Scientist: The target is an Anaphase-promoting complex subunit 4 WD40 domain-containing protein from Oomycota.

Target sequence: MSTAPVEEVHLQPSPSDGISCVRFSPDASDWLLASSWDKSLRLYDVPSNRLRLKVDVDHALLACSFGATRTQAFSGGVGGLVGYHDLEVANSTTKLGSHDKAAAHIRYSAATGQVFSGSWDGTVSAWDPRSTTQTTHLKQSGKVYAMSTKENLLVVGLSTKRISLYDIRRASAPIQDIDSPLKSRFIVMGYEFSLGYAIGSTEGRVALEYVDATRKGYAFKCHREKISDSETYVFPINAIAFHPRFGTFATGGCDGMINVWDGENKKRINQFLQHQTARYPTSHPDDSIFVRSVHESEVRPKKKAP

Starting minibinder: MARVTLAVYRNERGEDVFVFIYDDDELTDEQKERPLRFLRRRFIPILDDEPFEIVFRRRRRRRR

Here is the predicted structure of the unmutated complex.
């Protein structure tokens, strides 16, 4: 029976400054990696609510990713540093390279064994962590606002409102380069297996675009609050994540809400309130990591009515 | 402890207006520092490139 009450866990100890990125381990284990403005990269064992390892650096971290295993990690720094961290060694940091401005996006590609970094300096670089060399350098038309990778594909969202799709095996030129379907200045991206990607804006809109060019994408409004007949608050979408099996996706907004969407049937499946801590009135929510288990019924496409 | 959400709209000049919405009593300048730091950190590329406004607005509600 999967109808048991859902429990929320507050991971301890919390960082001492804002959290910039969180990632679950690639091996379906319950380990979670977090990067923070407190200049730390943290590895949590979620079931036991325990900090397994803390890597301290001399700069704020804006992005993180696991590598091929739950013992490899990568980080992107506010000053542009791209780091590799062996999570079996205390306080291990190896410099892979750097950007001229913040390395705000870090993604590992299992398909190529390379680490991709996207920067506000308008470049995307790839690094081979084994040889500690730069393998690719892609000049973009603007700052990298969003970046995501899956299998052999890399999608990059830019300050110029362009979206570029690359085949990372032949990355010298994009295989698709389009204007963003969203008018907003800020783009958050998530990737779903062979389907495509979702883009979130600062103006409470999500767009779905497909890798299959024969499928027409669409956009919809979300993360909005009607106050009166004449006033509606519109909230930025600041996170998107796809479910690895069902292809449904979640959006997190600056309205304090999480929505789960069925993009195939154009329906909202569920809605959650982001946690507001009541246990420590002096704690700050953006310094805290909360983990909530979900039942499949909360994130699975709904069945057709008989 | 004050709970703050962040909305956005565009003014008549087409500029972004970031609206922090709070439920409690008027925020002090010290209480505003944390939300402002979040805005700067999360939206730095946007704030560096174009003009914008910041507004703090109390949500009207009845006392409990």
């Amino acid at each position: 029976m999967s109808t048991a009450p859902v429990e929320e866990v507050h991971l301890q100890p919390s960082p001492s400054d804002g959290i910039s990125c969180v990632r679950f381990s690639p091996d379906a284990s319950d380990w979670l990696l977090a990067s923070s403005w407190d200049k730390s990269l943290r590895l949590y064992d979620v079931p036991s609510n325990r900090l397994r390892l803390k890597v301290d650096v001399d700069h704020a971290l804006l992005a993180c990713s696991f590598g091929a295993t739950r013992t490899q990690a990568f980080s992107g720094g506010v000053g542009g540093l791209v780091g590799y961290h062996d999570l079996e060694v205390a306080n291990s940091t190896t410099k892979l390279g750097s950007h001229d401005k913040a390395a705000a996006h870090i993604r590992y590609s299992a398909a190529t064994g390379q680490v991709f970094s996207g920067s506000w300096d308008g470049t995307v670089s790839a690094w081979d962590p084994r040889s500690t060399t730069q393998t690719t350098h892609l000049k973009q038309s603007g700052k990298v606002y969003a970046m995501s990778t899956k299998e052999n594909l890399l999608v990059v969202g830019l300050s110029t409102k362009r979206i570029s799709l690359y085949d990372i095996r032949r990355a010298s030129a994009p295989i698709q380069d389009i204007d963003s379907p969203l008018k907003s200045r800020f783009i958050v991206m998530g990737y779903e297996f062979s389907l495509g990607y979702a883009i979130g804006s600062t103006e409470g809109r999500v767009a779905l675009e497909y890798v299959d060019a024969t499928r027409k994408g669409y956009a919809f409004k979300c993360h909005r609050e009607k106050i009166s007949d004449s006033e509606t608050y519109v909230f930025p979408i600041n996170a998107i994540a796809f479910h690895p099996r069902f292809g449904t996706f979640a959006t997190g907004g600056c309205d304090g809400m999480i929505n789960v969407w069925d993009g195939e049937n154009k329906k909202r499946i569920n809605q959650f309130l982001q946690h507001q801590t009541a246990r420590y009135p002096t704690s700050h929510p953006d310094d805290s990591i909360f983990v909530r288990s979900v039942h499949e019924s909360e994130v699975r496409p709904k069945k057709k009515a008989p | 402890m004050a709970r703050v959400t962040l909305a956005v709209y565009r003014n008549e000049r087409g500029e972004d207006v970031f609206v922090f919405i709070y439920d409690d009593d008027e925020l002090t300048d010290e209480q505003k520092e944390r939300p402002l730091r979040f805005l700067r950190r999360r939206f730095i590329p946007i704030l560096d490139d174009e003009p914008f406004e910041i507004v703090f607005r109390r949500r009207r509600r009845r006392r409990r």

Colleague: Every structure and every effect on binding here is computed, not measured.

Scientist: What does L6->W/R10->K/I46->T do to the starting binder?

Colleague: Predicted binding is much weaker. W6 still touches target C254 but lacks leucine's backbone hydrogen bond to it, and K10 drops arginine's salt bridge to target E203. T46 gains hydrogen bonds to target R185 while leaving neighboring F186. Any of these losses could matter, and the start remains our reference.

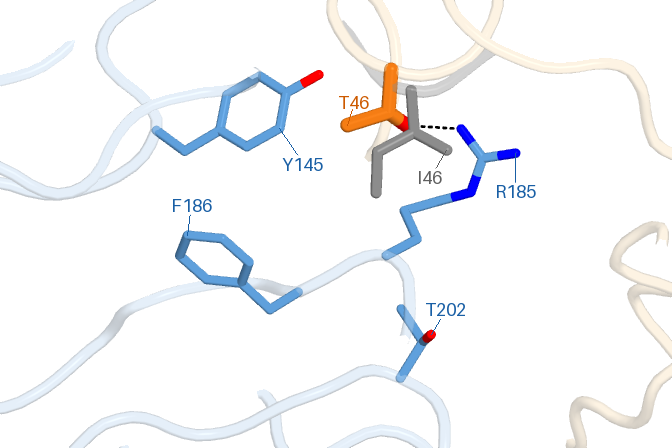
I46->T, with the old side chain gray, the new one orange, and target Y145, R185, F186 and T202 blue. Throughout, dashed lines are the polar contacts of just the one model drawn; the text follows the consensus of the predictions, so the two can differ.

Scientist: And R3->K/R59->T?

Colleague: The prediction is essentially unchanged, so neither swap is kept. Binder R3 only grazes the target, and K3 makes no lasting contact. T59 gives up a salt bridge to target E225, which suggests that this loop pairing contributes little.

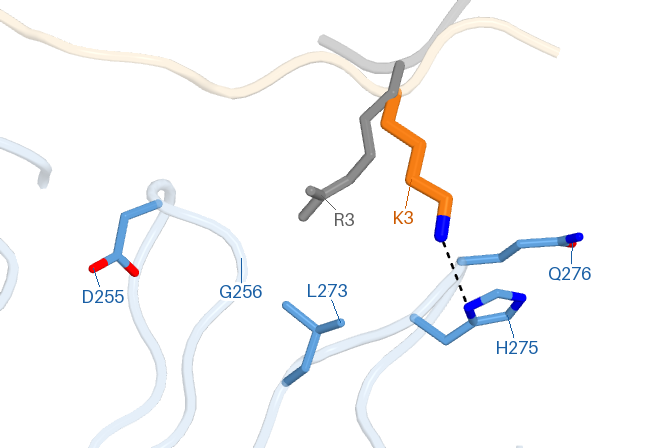
R3->K with target D255, G256, L273, H275 and Q276.

Scientist: How does L6->Q/R57->F fare?

Colleague: It is strongly disfavored by the calculation. Q6 preserves the backbone bond to target C254 but puts a polar amide where leucine offers hydrocarbon. F57 exchanges a salt bridge with target E231 for a faint touch on Y233. The two effects cannot be separated.

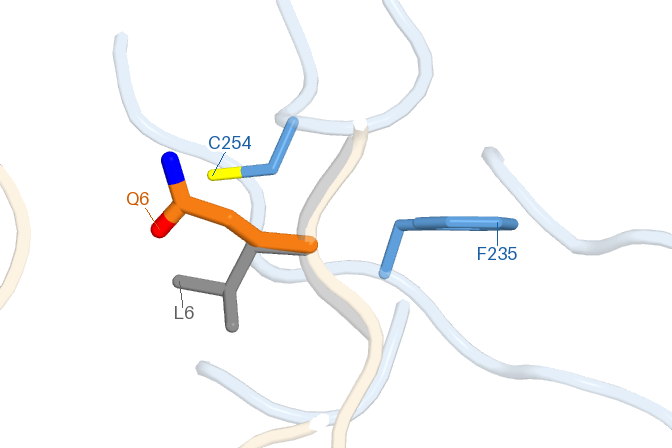
L6->Q beside target F235 and C254.

Scientist: What about R3->L/R34->M/I46->V?

Colleague: Predicted affinity falls. M34 stays against target H284 but, being uncharged, cannot keep the salt bridge to D287. The shorter V46 no longer reaches target F186, while L3 remains peripheral. The changes at 34 and 46 seem the likelier causes.

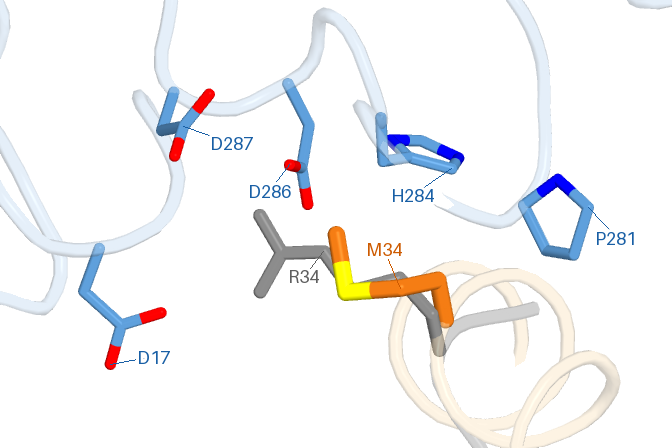
R34->M with target D17, P281, H284, D286 and D287.

Scientist: What happens with R10->Y/I21->L?

Colleague: The predicted effect is positive, and this mutant becomes the reference. Y10 replaces the salt bridge to target E203 with a hydrogen bond and close packing, which a ring bearing a hydroxyl can supply together. L21, like isoleucine, rests against target Y233 and F235. Elsewhere, binder R60 gains a backbone hydrogen bond to target Y233 and binder R62 meets target I227, although binder P45 loses its bond to target K143. Neither swap can take sole credit.

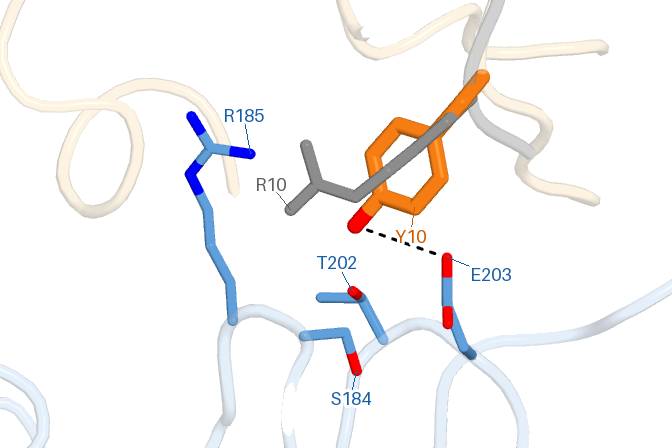
R10->Y with target S184, R185, T202 and E203.

Scientist: How does T5->N/F38->W compare with that reference?

Colleague: Predicted binding is about the same, and the reference stays. N5 keeps target D255 but leaves F235. In the binder's helix, F38 sits against target C254, whereas the larger W38 only brushes it, N238 and D286. The extra bulk brings no evident benefit.

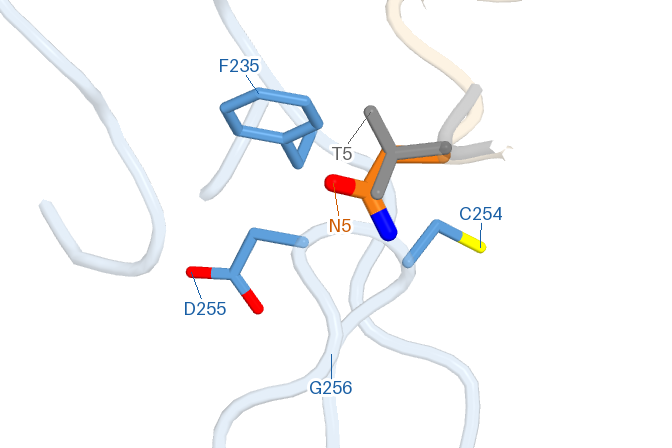
T5->N with target F235, C254, D255 and G256.

Scientist: What comes of R59->F/R62->F?

Colleague: This mutant is a poorer predicted binder. In the binder's tail, F59 trades the salt bridge with target E225 for contact with I227 and Y233, while F62 lets go of target K226 and I227. Binder R60 also loses its links to target E231 and Y233. The new aromatic packing apparently fails to make up for the disturbed tail.

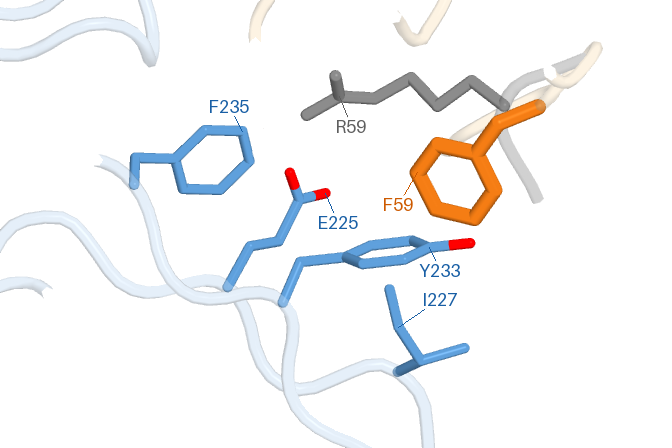
R59->F with target E225, I227, Y233 and F235.

Scientist: And L6->K/P45->A?

Colleague: The predicted effect is strongly negative. In the reference, L6 lies against target C254 and P45 against target W120. The mutant cannot be placed reliably on the target, so there are no new contacts to explain the result.

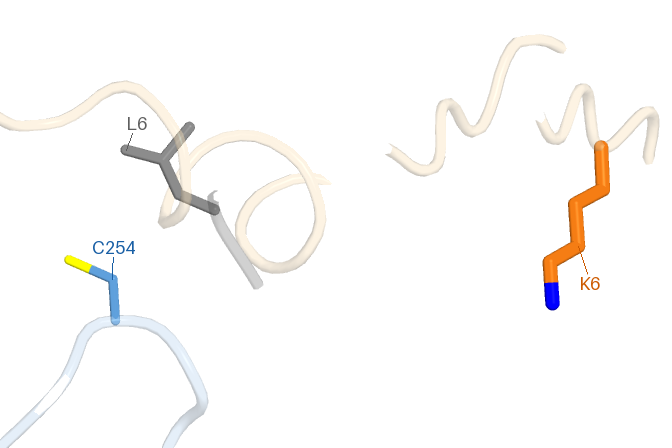
L6->K near target C254, with the mutant laid onto the earlier design's pose.

Scientist: What does L6->F/R41->E give?

Colleague: Predicted affinity falls sharply, again without a trustworthy bound arrangement. Binder R41 normally pairs with target D17 and leans on W37, so glutamate might be repelled by D17. Phenylalanine might also fit poorly beside target C254, but both ideas are inferences from the old contacts.

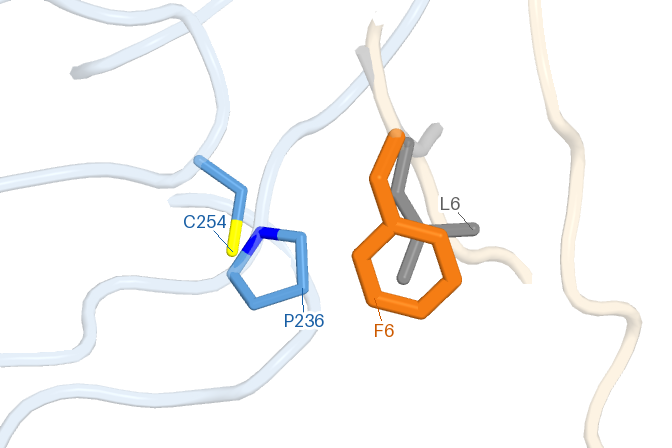
L6->F with target P236 and C254.

Scientist: How about R37->G/F43->M?

Colleague: It is a far poorer predicted binder. G37 loses a salt bridge to target D17, and glycine may loosen the helix. F43 nestles among target I187, T202, P236 and C254, whereas M43 merely skims T202, suggesting that a broad ring fills this patch better. Binder F38 and R42 lose contacts too.

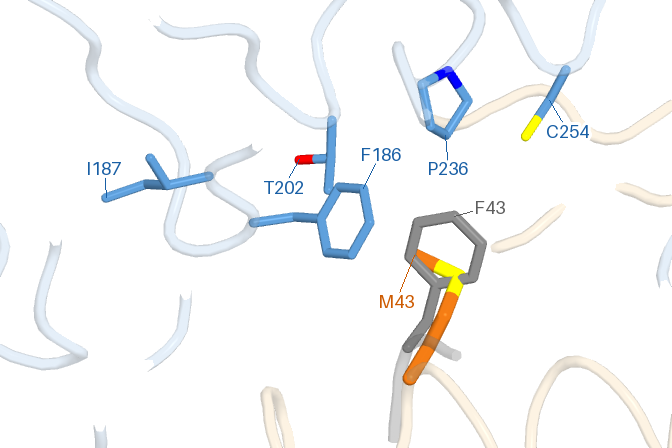
F43->M among target F186, I187, T202, P236 and C254.

Scientist: What is the result for Y10->F/L47->W?

Colleague: Predicted binding is weaker. F10 still lies against target E203 but has no hydroxyl to bond with it. W47 keeps leucine's contact with target R185 and adds T202, while binder R42 and R60 lose interactions. The missing hydroxyl is a plausible cause, though tryptophan's bulk could contribute.

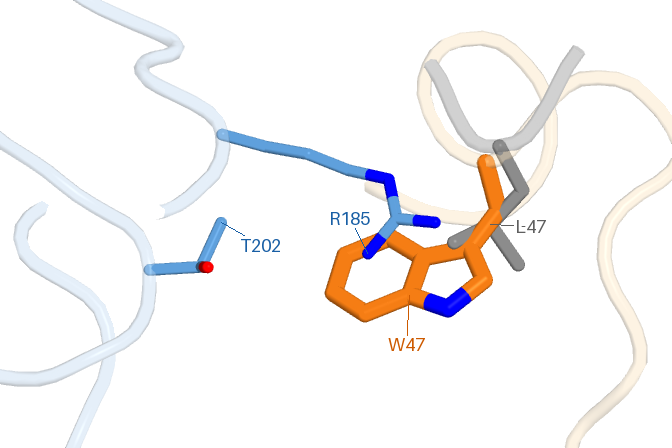
L47->W beside target R185 and T202.

Scientist: And T5->N/R57->E?

Colleague: Predicted affinity rises, making this the new reference. N5 again keeps target D255 and leaves F235. E57 loses the salt bridge to target E231 and hardly reaches Y233, so these local contacts do not explain the gain. It may be indirect, since binder A7 and R59 now meet target Y233, and binder R60 meets target I227. The earlier N5 mutant also carries W38, so it does not isolate either swap.

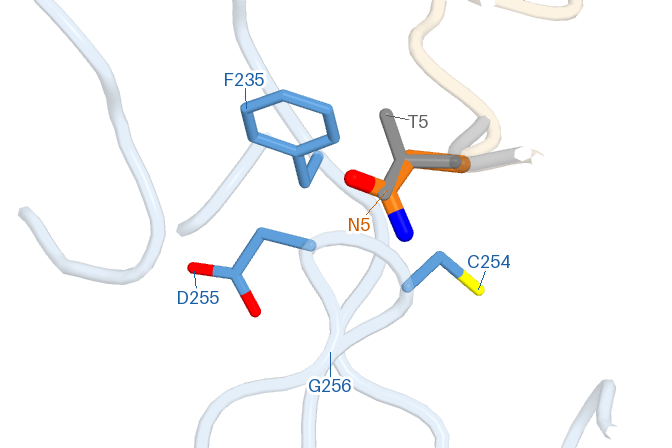
T5->N alongside target F235, C254, D255 and G256.

Scientist: What follows from R37->P/R60->K?

Colleague: The calculation heavily disfavors it. K60 retains arginine's contacts with target I227, E231 and Y233, but P37 loses the salt bridge to target D17. The binder shifts, making some new contacts while its Y10, R34 and F38 lose established ones. Proline distorting the helix is a reasonable suspicion.

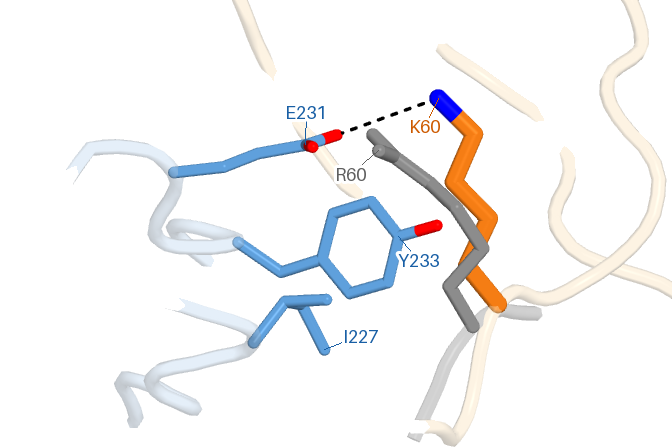
R60->K with target I227, E231 and Y233.

Scientist: How does L6->I/L21->H do?

Colleague: Predicted binding is far weaker. I6 keeps the backbone bond to target C254 but loses the packing there, so side-chain shape may matter even at equal size. The more polar H21 holds target Y233 but not F235. Contacts made by binder A7, F38 and R59 also disappear.

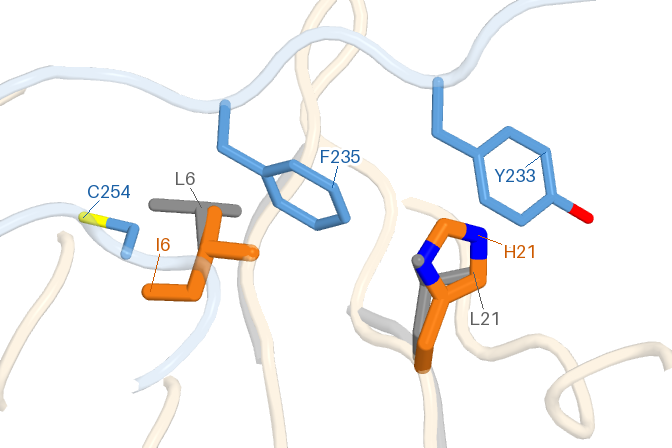
L6->I/L21->H with target Y233, F235 and C254.

Scientist: What about F18->W/D48->E/R58->K?

Colleague: This mutant is favored by the calculation and becomes the reference. W18 lightly touches target R185 and P236, where F18 has no stable contact. E48 preserves the salt bridge to target K143, and K58, like arginine, only grazes target Y233. Binder I44 gains packing against target W37 and W120, as does binder R42 against target N238, while binder A7 and F43 lose some. The contacts single out no swap as the cause.

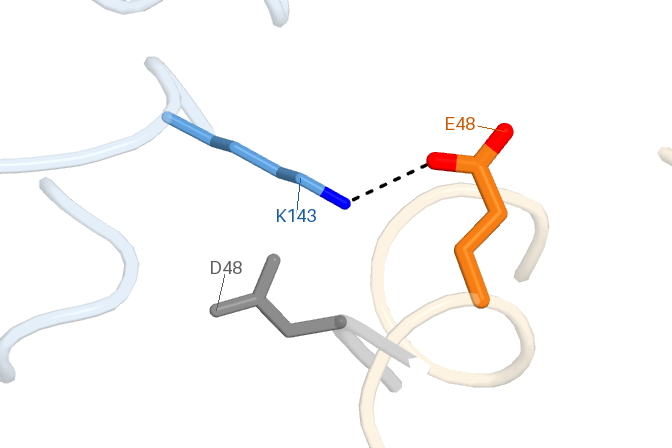
D48->E beside target K143, with the old binder laid onto the new pose.

Scientist: Which design is best overall?

Colleague: That one, which carries T5->N/R10->Y/F18->W/I21->L/D48->E/R57->E/R58->K. Its predicted binding is much stronger than the start's, and its interface is modelled with confidence.

Final sequence: MARVNLAVYYNERGEDVWVFLYDDDELTDEQKERPLRFLRRRFIPILEDEPFEIVFEKRRRRRR

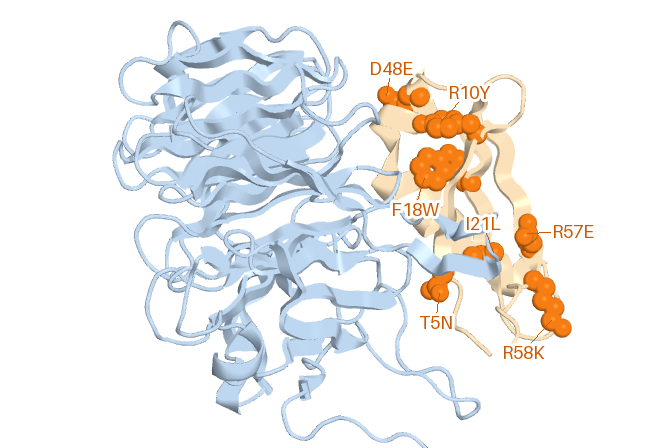
The whole final complex, with the target pale blue, the binder pale orange, and side chains that differ from the start as orange spheres.

Scientist: What does this target want from a binder?

Colleague: The predictions favor a strand whose L6 and V8 form backbone hydrogen bonds with target C254 and V234. Around it, they favor tyrosine at binder position 10 against target E203, and an aliphatic side chain at 21 against target Y233 and F235.

The favored helix presents nonpolar side chains: F43 to target I187 and P236, and I44, P45 and I46 to the target's aromatic W37, W120 and Y145. Complementary charges surround them, with binder R34 and R41 facing target D287 and D17, and acids at binder 48 and 49 facing target K143. In the tail, binder R60 links to target I227, E231 and Y233. Not every salt bridge appears necessary, as binder positions 57 and 59 suggest.

The predictions argue against replacing binder L6, putting glycine or proline at 37, removing the ring at 43, shrinking I46, or making the tail aromatic. Each of those swaps comes with others, so these are patterns rather than isolated effects.